Side-chain substitutions in a minibinder for a PDZ domain of human Partitioning defective 3 homolog

A PDZ groove poses a mixed chemical problem. It offers an exposed strand edge, with backbone groups free to hydrogen-bond, beside a helix where oily and charged side chains sit close together. A binder has to repay the cost of displacing water from both. Our target was a PDZ domain of human Partitioning defective 3 homolog, a cell polarity protein.

The target had this sequence: MVKLVEVPNDGGPLGIHVVPFSARGGRTLGLLVKRLEKGGKAEHENLFRENDCIVRINDGDLRNRRFEQAQHMFRQAMRTPIIWFHVVP

The 89-residue minibinder started as: GSADEEGLEIYAIVTQKGDTAKVDLAEINTKTGKKKPFMAYEVTKNDPEAVSMLLFMLKALIKKAKGKVKKDLKKNYKALKKFKKLISQ

In silico complex, binder last:
């Protein structure tokens, strides 16, 4: 089940710590939320849970992408006024 | 616009606490020196593939970087490489 997370971008950190969720051949399935920063945005606003897997950011699908492409997509999304994450719990 | 993107480089800080390493990425505006965080990675000994992917990423960043940013990236690359050795025992 995929859930949609809308994050208004205030320029501050999301308060999540992630790790690449690997697939066969070194390509990523997404970014796994490993930990929520205590007192951070994600925790305070209940945006993510530990072990949520981010699979899409805005219009960009992260699945079956090289890690550097996924990172670039995240970087570009942090410049937009609203960030839409698609998450697999 | 595009001139602002051309003036931006990626800065990385690697910190280690116990069996955990964090890799924090930020955009640095080389004209102003301002840093804007955009990604936080956290890895442990249970994430050896992710550690290798992050080392590859830092190496690619070093190749493109210049001056002080390049020097700092090399220092942080060495720190993560040291972490990789520690978790491989």
């Amino acid at each position: 089940m995929v859930k949609l997370v809308e994050v208004p971008n205030d320029g501050g950190p999301l308060g999540i710590h992630v790790v690449p969720f690997s697939a066969r051949g070194g390509r990523t399935l997404g970014l796994l939320v490993k930990r929520l920063e205590k007192g951070g945005k994600a925790e305070h606003e209940n945006l993510f849970r530990e072990n949520d897997c981010i699979v899409r950011i805005n219009d960009g699908d992260l699945r079956n992408r090289r890690f550097e492409q996924a990172q670039h997509m995240f970087r570009q999304a942090m410049r937009t006024p609203i960030i839409w994450f698609h998450v697999v719990p | 616009g595009s001139a602002d993107e051309e003036g931006l480089e990626i800065y990385a800080i690697v910190t280690q606490k116990g069996d955990t390493a964090k890799v924090d990425l930020a955009e640095i505006n080389t004209k102003t020196g301002k840093k804007k965080p955009f990604m936080a990675y956290e890895v442990t000994k249970n994430d050896p593939e992710a550690v290798s992917m992050l080392l590859f990423m830092l190496k690619a960043l070093i190749k493109k970087a210049k001056g002080k940013v390049k020097k700092d990236l090399k220092k942080n690359y060495k720190a993560l490489k040291k972490f990789k050795k520690l978790i491989s025992q």

All the structures and binding outcomes here were computed, and none was measured. Each trial modified the best design so far, and its substitutions were carried forward only where I say so.

Trial 1 combined V43→D, on the binder's third strand, with M57→F, on its first helix. The valine had grazed target V19, while the methionine lay against target F67 and Q71. The variant was a poorer predicted binder, with no reliable pose. Either the new charge or the rigid ring might have fitted badly.

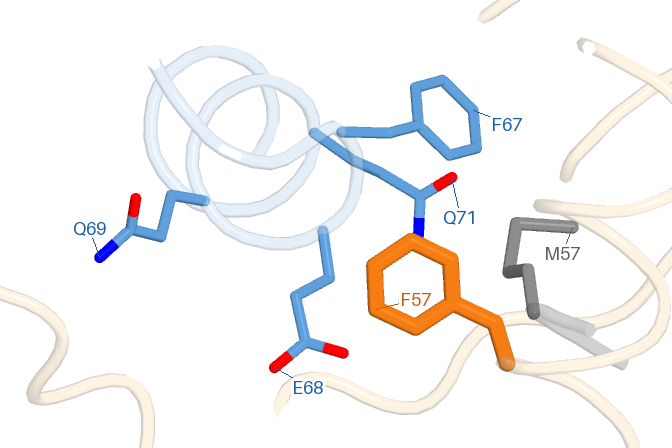
M57→F laid onto the earlier pose near target F67, E68, Q69 and Q71, with the old side chain gray, the new one orange and target residues blue. Dashes in these pictures mark polar contacts in a single prediction; the description keeps to bonds found in a majority of the models.

Trial 2 paired M39→F, on the third strand, with F56→H, on the first helix. The methionine had touched target Q71 and F74, and the phenylalanine had brushed target E68. By the model, this design was less likely to bind. It could not be placed with confidence, so the cause remained open.

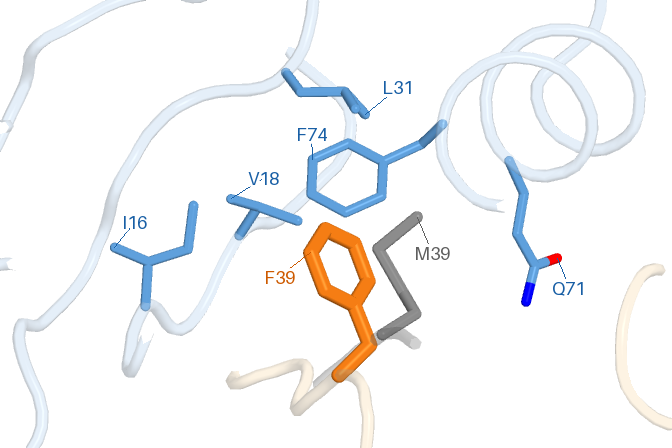
M39→F among target I16, V18, L31, Q71 and F74.

In trial 3, F38→Y added a hydroxyl to a third-strand ring that rested on target R75 and M78. The result was a poorer predicted binder. Its pose was uncertain, but burying a hydroxyl without a partner could have been the cost.

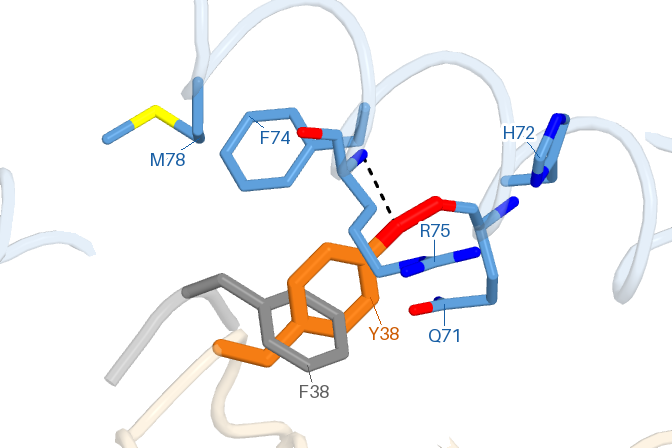
F38→Y beside target F74, R75 and M78.

Trial 4 made A40→T on the same strand, where alanine touched target H17 and paired its backbone with target V18. The model judged this variant more likely to bind, and it was kept. Threonine preserved both contacts, and binder E42 gained a hydrogen bond to target H17. As a beta-branched residue, threonine may have steadied the strand.

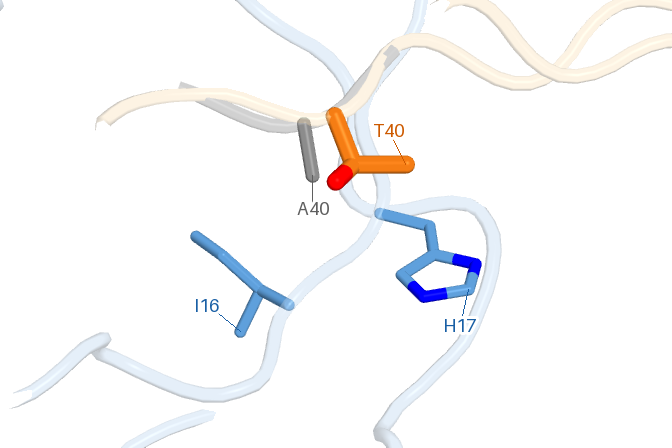
A40→T next to target I16 and H17.

Trial 5, V43→Y, replaced the valine that only just reached target V19. It gave a far poorer predicted binder, without a dependable pose. Perhaps this spot suited a small, nonpolar side chain, which would also fit the earlier result with aspartate.

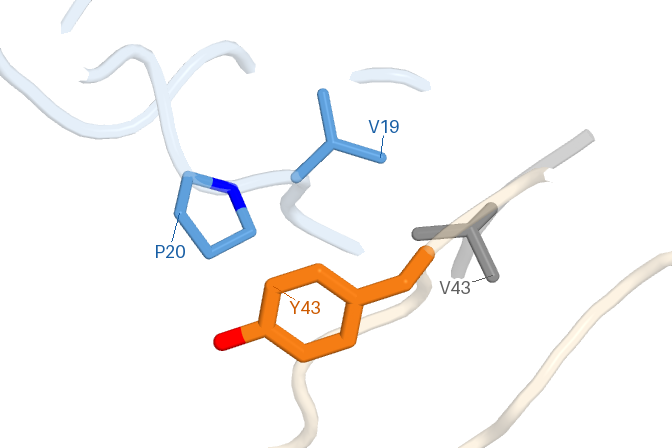
V43→Y near target V19 and P20.

Trial 6 introduced F56→E in the first helix, where the phenylalanine now had no persistent target contact. This design was far more likely to bind, by the model, and became the best design so far. The glutamate made no steady contact either, so the interface did not explain the gain. Replacing an oily ring with a soluble, helix-friendly residue may have helped the binder itself.

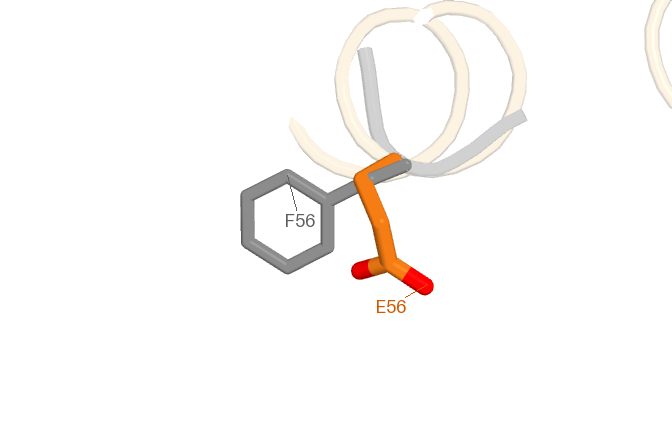
F56→E, with no target residue close enough to draw.

Trial 7 put glutamate one turn away, with M53→E. The methionine had spanned target P20, S22 and F67. Binding became less likely, by the model. Glutamate retained only target F67, and binder Y41 lost its packing and hydrogen bond with target Q71. A charge probably suited this largely nonpolar patch poorly.

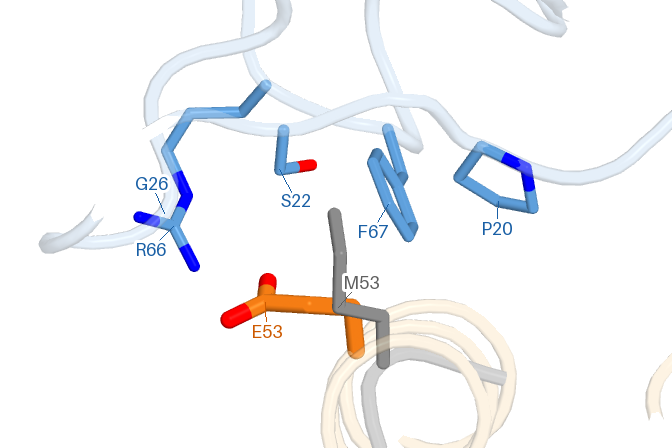
M53→E with target P20, S22, R66 and F67.

Trial 8 joined L25→F, on the second strand, with Y41→L, on the third. The leucine had touched target Q71; the tyrosine had covered target V18, P20, F67 and Q71, hydrogen-bonding to the last. The pair made a far poorer predicted binder. Binder F25 still met target Q71, but binder L41 reached only target V18 and F67, and binder D47 lost its salt bridge to target K34. Removing the tyrosine ring plausibly left a gap, although the added bulk at position 25 could also have mattered.

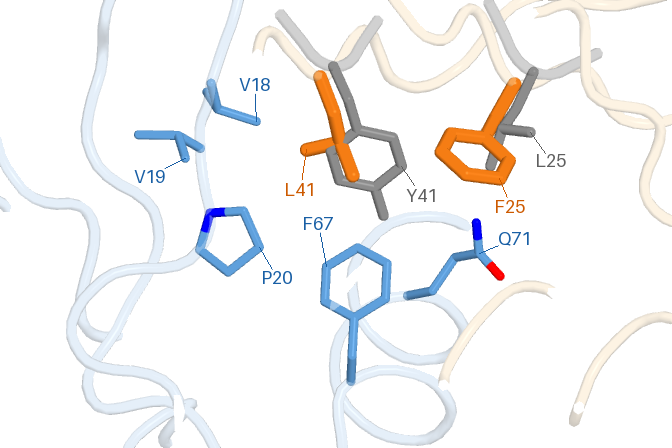
Y41→L and L25→F around target V18, P20, F67 and Q71.

In trial 9, E27→Q neutralized a second-strand glutamate that formed salt bridges with target R75 and R79. The model found this design far less likely to bind and gave it no convincing pose. Since glutamine is nearly the same size, the missing charge was the likely cause.

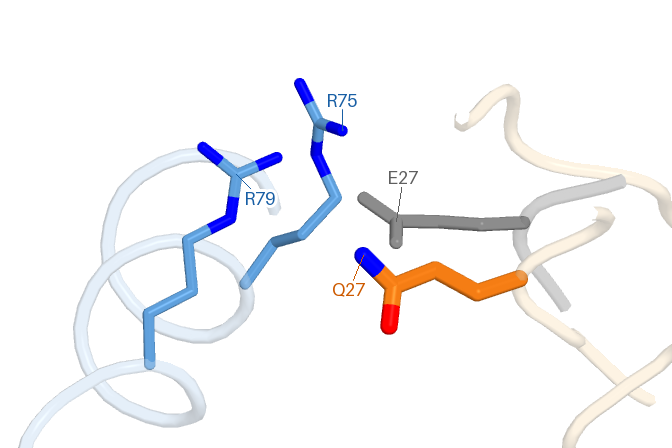
E27→Q facing target R75 and R79.

Trial 10 made M39→E, where the methionine leaned on target F74. This was a far poorer predicted binder, and its placement was unresolved. I would infer that a carboxylate was too costly to strip of water in the hydrophobic groove.

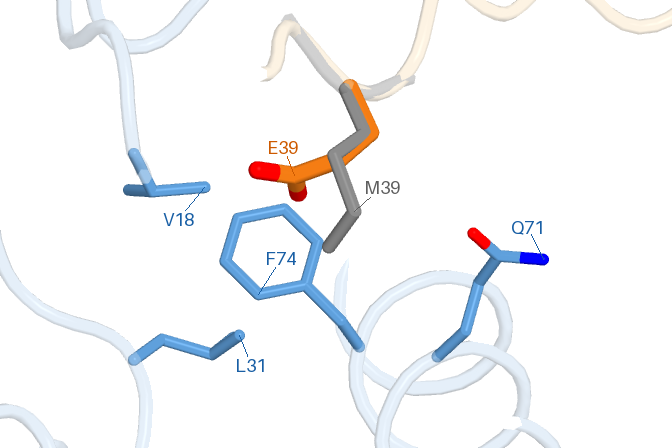
M39→E laid onto the earlier pose among target V18, L31, Q71 and F74.

Trial 11 combined K22→R, on the second strand, with E42→Y, on the third. Both old residues had touched target H17, and the glutamate also hydrogen-bonded to it and formed a salt bridge with target R35. By the model, the variant was about as likely to bind, and it was not kept. Arginine paired with target E37 but approached the like charge of target R35. Tyrosine held the backbone bond to target V18 and lay against target K34 and R35, without glutamate's polar links. Gains and losses may have cancelled.

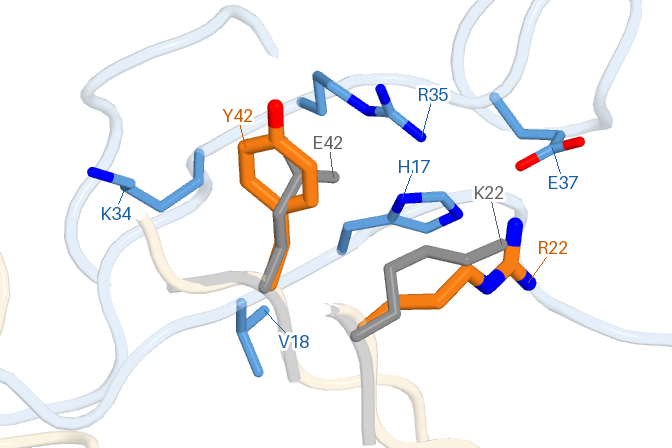
E42→Y and K22→R near target H17, K34, R35 and E37.

Trial 12 brought I10→E, on the first strand, together with Y41→E. The isoleucine had rested on target R75, and the tyrosine on target V18, P20, F67 and Q71. The outcome was a far poorer predicted binder with no trustworthy pose. Charge in place of the well-packed ring seemed a likely problem, though neither substitution was tested alone.

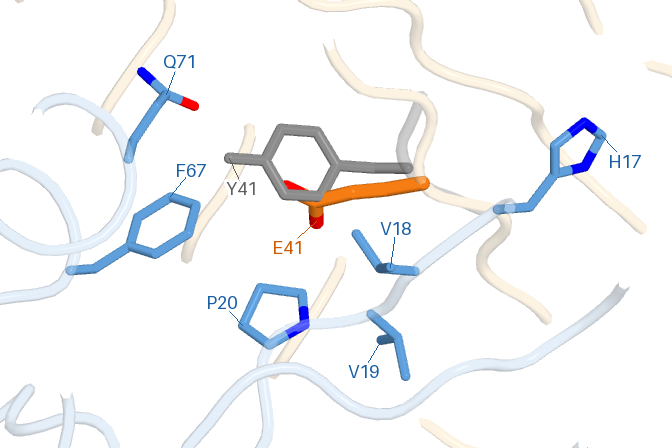
Y41→E laid onto the earlier pose beside target V18, P20, F67 and Q71.

Trial 13 made I10→L and K22→F, at positions touching target R75 and H17, respectively. Binding was far more likely, by the model, and both were carried forward. Leucine reached target Q71, R75 and M78, while phenylalanine lay on target H17. Binder L25 moved from target Q71 to F74, and binder E27 traded its salt bridge with target R75 for contact with target M78. The interface seemed to have settled into more nonpolar packing, for which neither substitution could take sole credit.

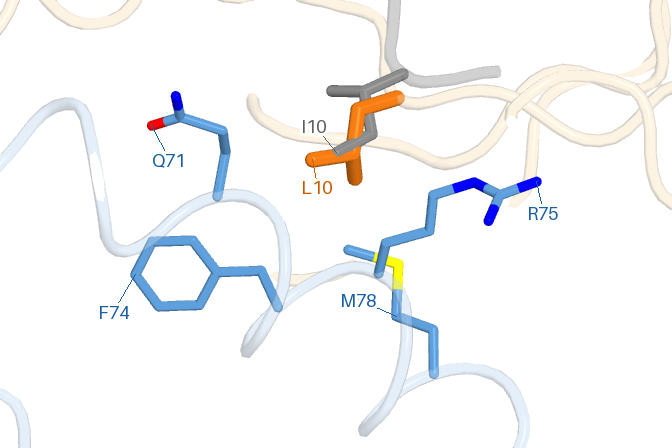
I10→L near target Q71, F74, R75 and M78, with the old binder laid onto the new pose.

Trial 14 paired S2→Q, in a loop with no steady target contact, with E49→S, at a first-helix glutamate hydrogen-bonded to target S22. This produced a poorer predicted binder. The glutamine found no lasting partner, the shorter serine scarcely reached target S22, and binder L25 left target F74. The lost hydrogen bond may have contributed.

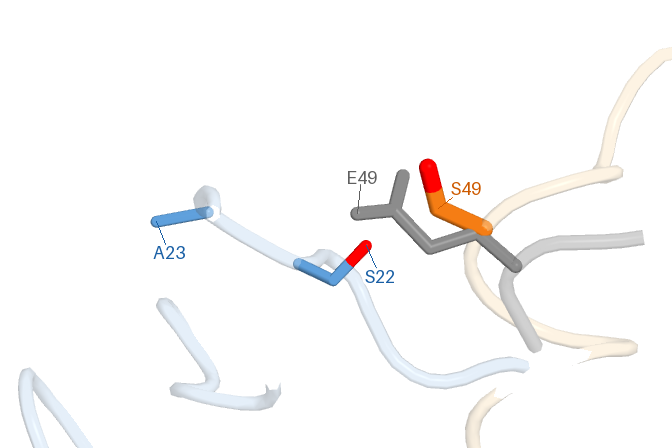
E49→S beside target S22 and A23.

Trial 15 combined G1→S, at the binder's free tip, with E9→W, at a first-strand residue that skimmed target R75. The model rated it less likely to bind. Neither new residue engaged the target steadily, leaving the reason unclear. Binder E27 regained its salt bridge to target R75, but binder L10, L25 and E27 lost their respective contacts with target Q71, F74 and M78.

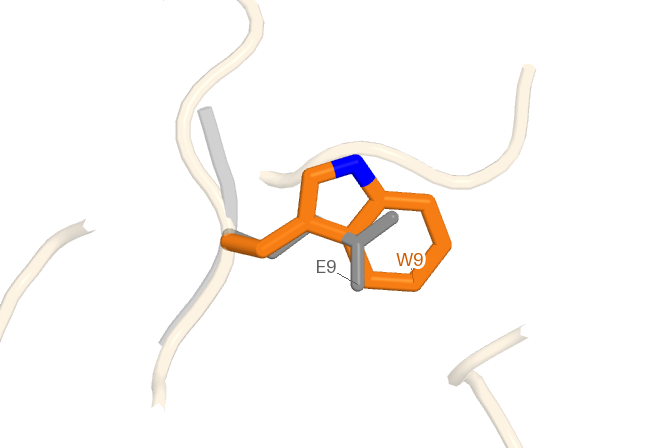
E9→W, with the old binder laid onto the new pose and no target residue close enough to draw.

In trial 16, F22→S removed the binder ring lying on target H17. The variant was a poorer predicted binder. Serine made no stable contact, and binder T40 lost a backbone hydrogen bond to target I16. The ring may therefore have helped hold the paired strands together.

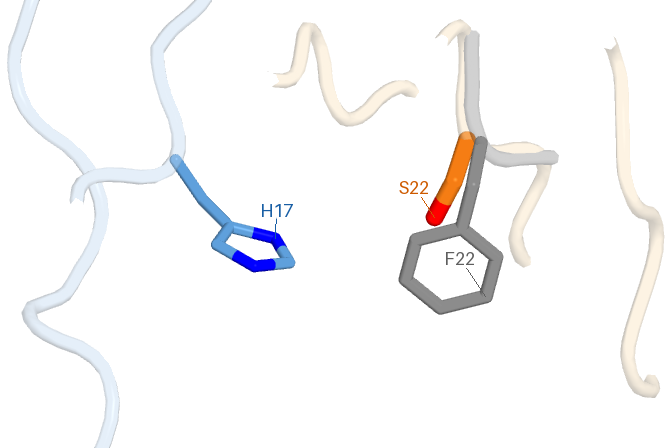
F22→S next to target H17.

Trial 17 made two third-strand substitutions, K36→Y and Y41→F. The lysine had touched target G11 and hydrogen-bonded to target N9 and the backbone of target M78. The tyrosine lay on target V18, P20 and F67, by now without its bond to target Q71. This design was a better predicted binder, and both were kept. Binder Y36 only grazed the target, but binder F41 held the tyrosine's contacts and added target F74. Binder M39 also reached target I16, and binder M57 reached target F74. Shedding an unpaired hydroxyl may have allowed closer packing, though that change was not isolated.

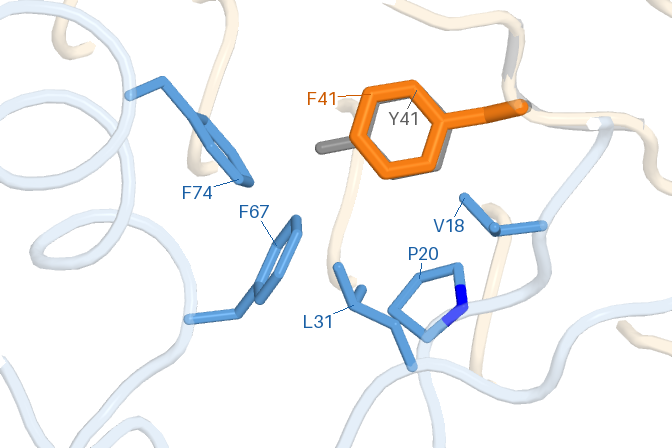
Y41→F among target V18, P20, L31, F67 and F74.

That design was the best overall, and a far better predicted binder than the start. It carried I10→L, K22→F, K36→Y, A40→T, Y41→F and F56→E.

Its sequence was: GSADEEGLELYAIVTQKGDTAFVDLAEINTKTGKKYPFMTFEVTKNDPEAVSMLLEMLKALIKKAKGKVKKDLKKNYKALKKFKKLISQ

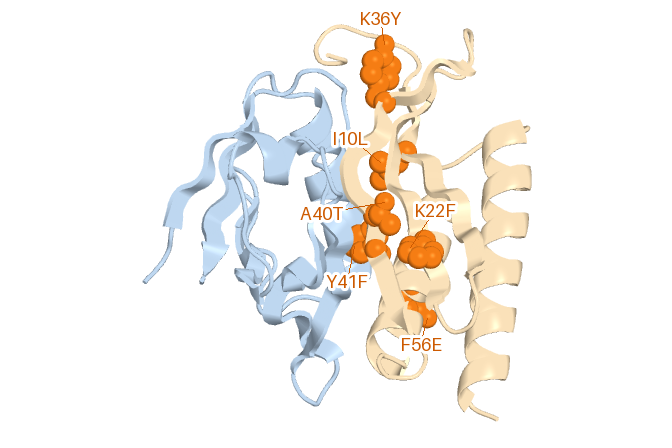
The whole final complex, with the target pale blue, the binder pale orange and side chains that differ from the start as orange spheres.

So what did this target want? The predictions favored a binder strand, positions 38 to 42, whose backbone paired with target L14, I16 and V18. Along it they favored phenylalanine at 38, methionine at 39, threonine at 40 and an aromatic ring at 41. Around it, the best design set nonpolar binder residues 10, 25, 53 and 57 against the target helix and a ring at 22 on target H17, while binder E42 and D47 formed salt bridges with target R35 and K34.

Charge depended on location. The predictions favored glutamate over phenylalanine at binder position 56, and over glutamine at 27, although the latter's salt bridges were absent from the final pose. They argued against glutamate at binder positions 39 and 53, and probably 41, against tyrosine at 38 or 43, and against shrinking 22 to serine.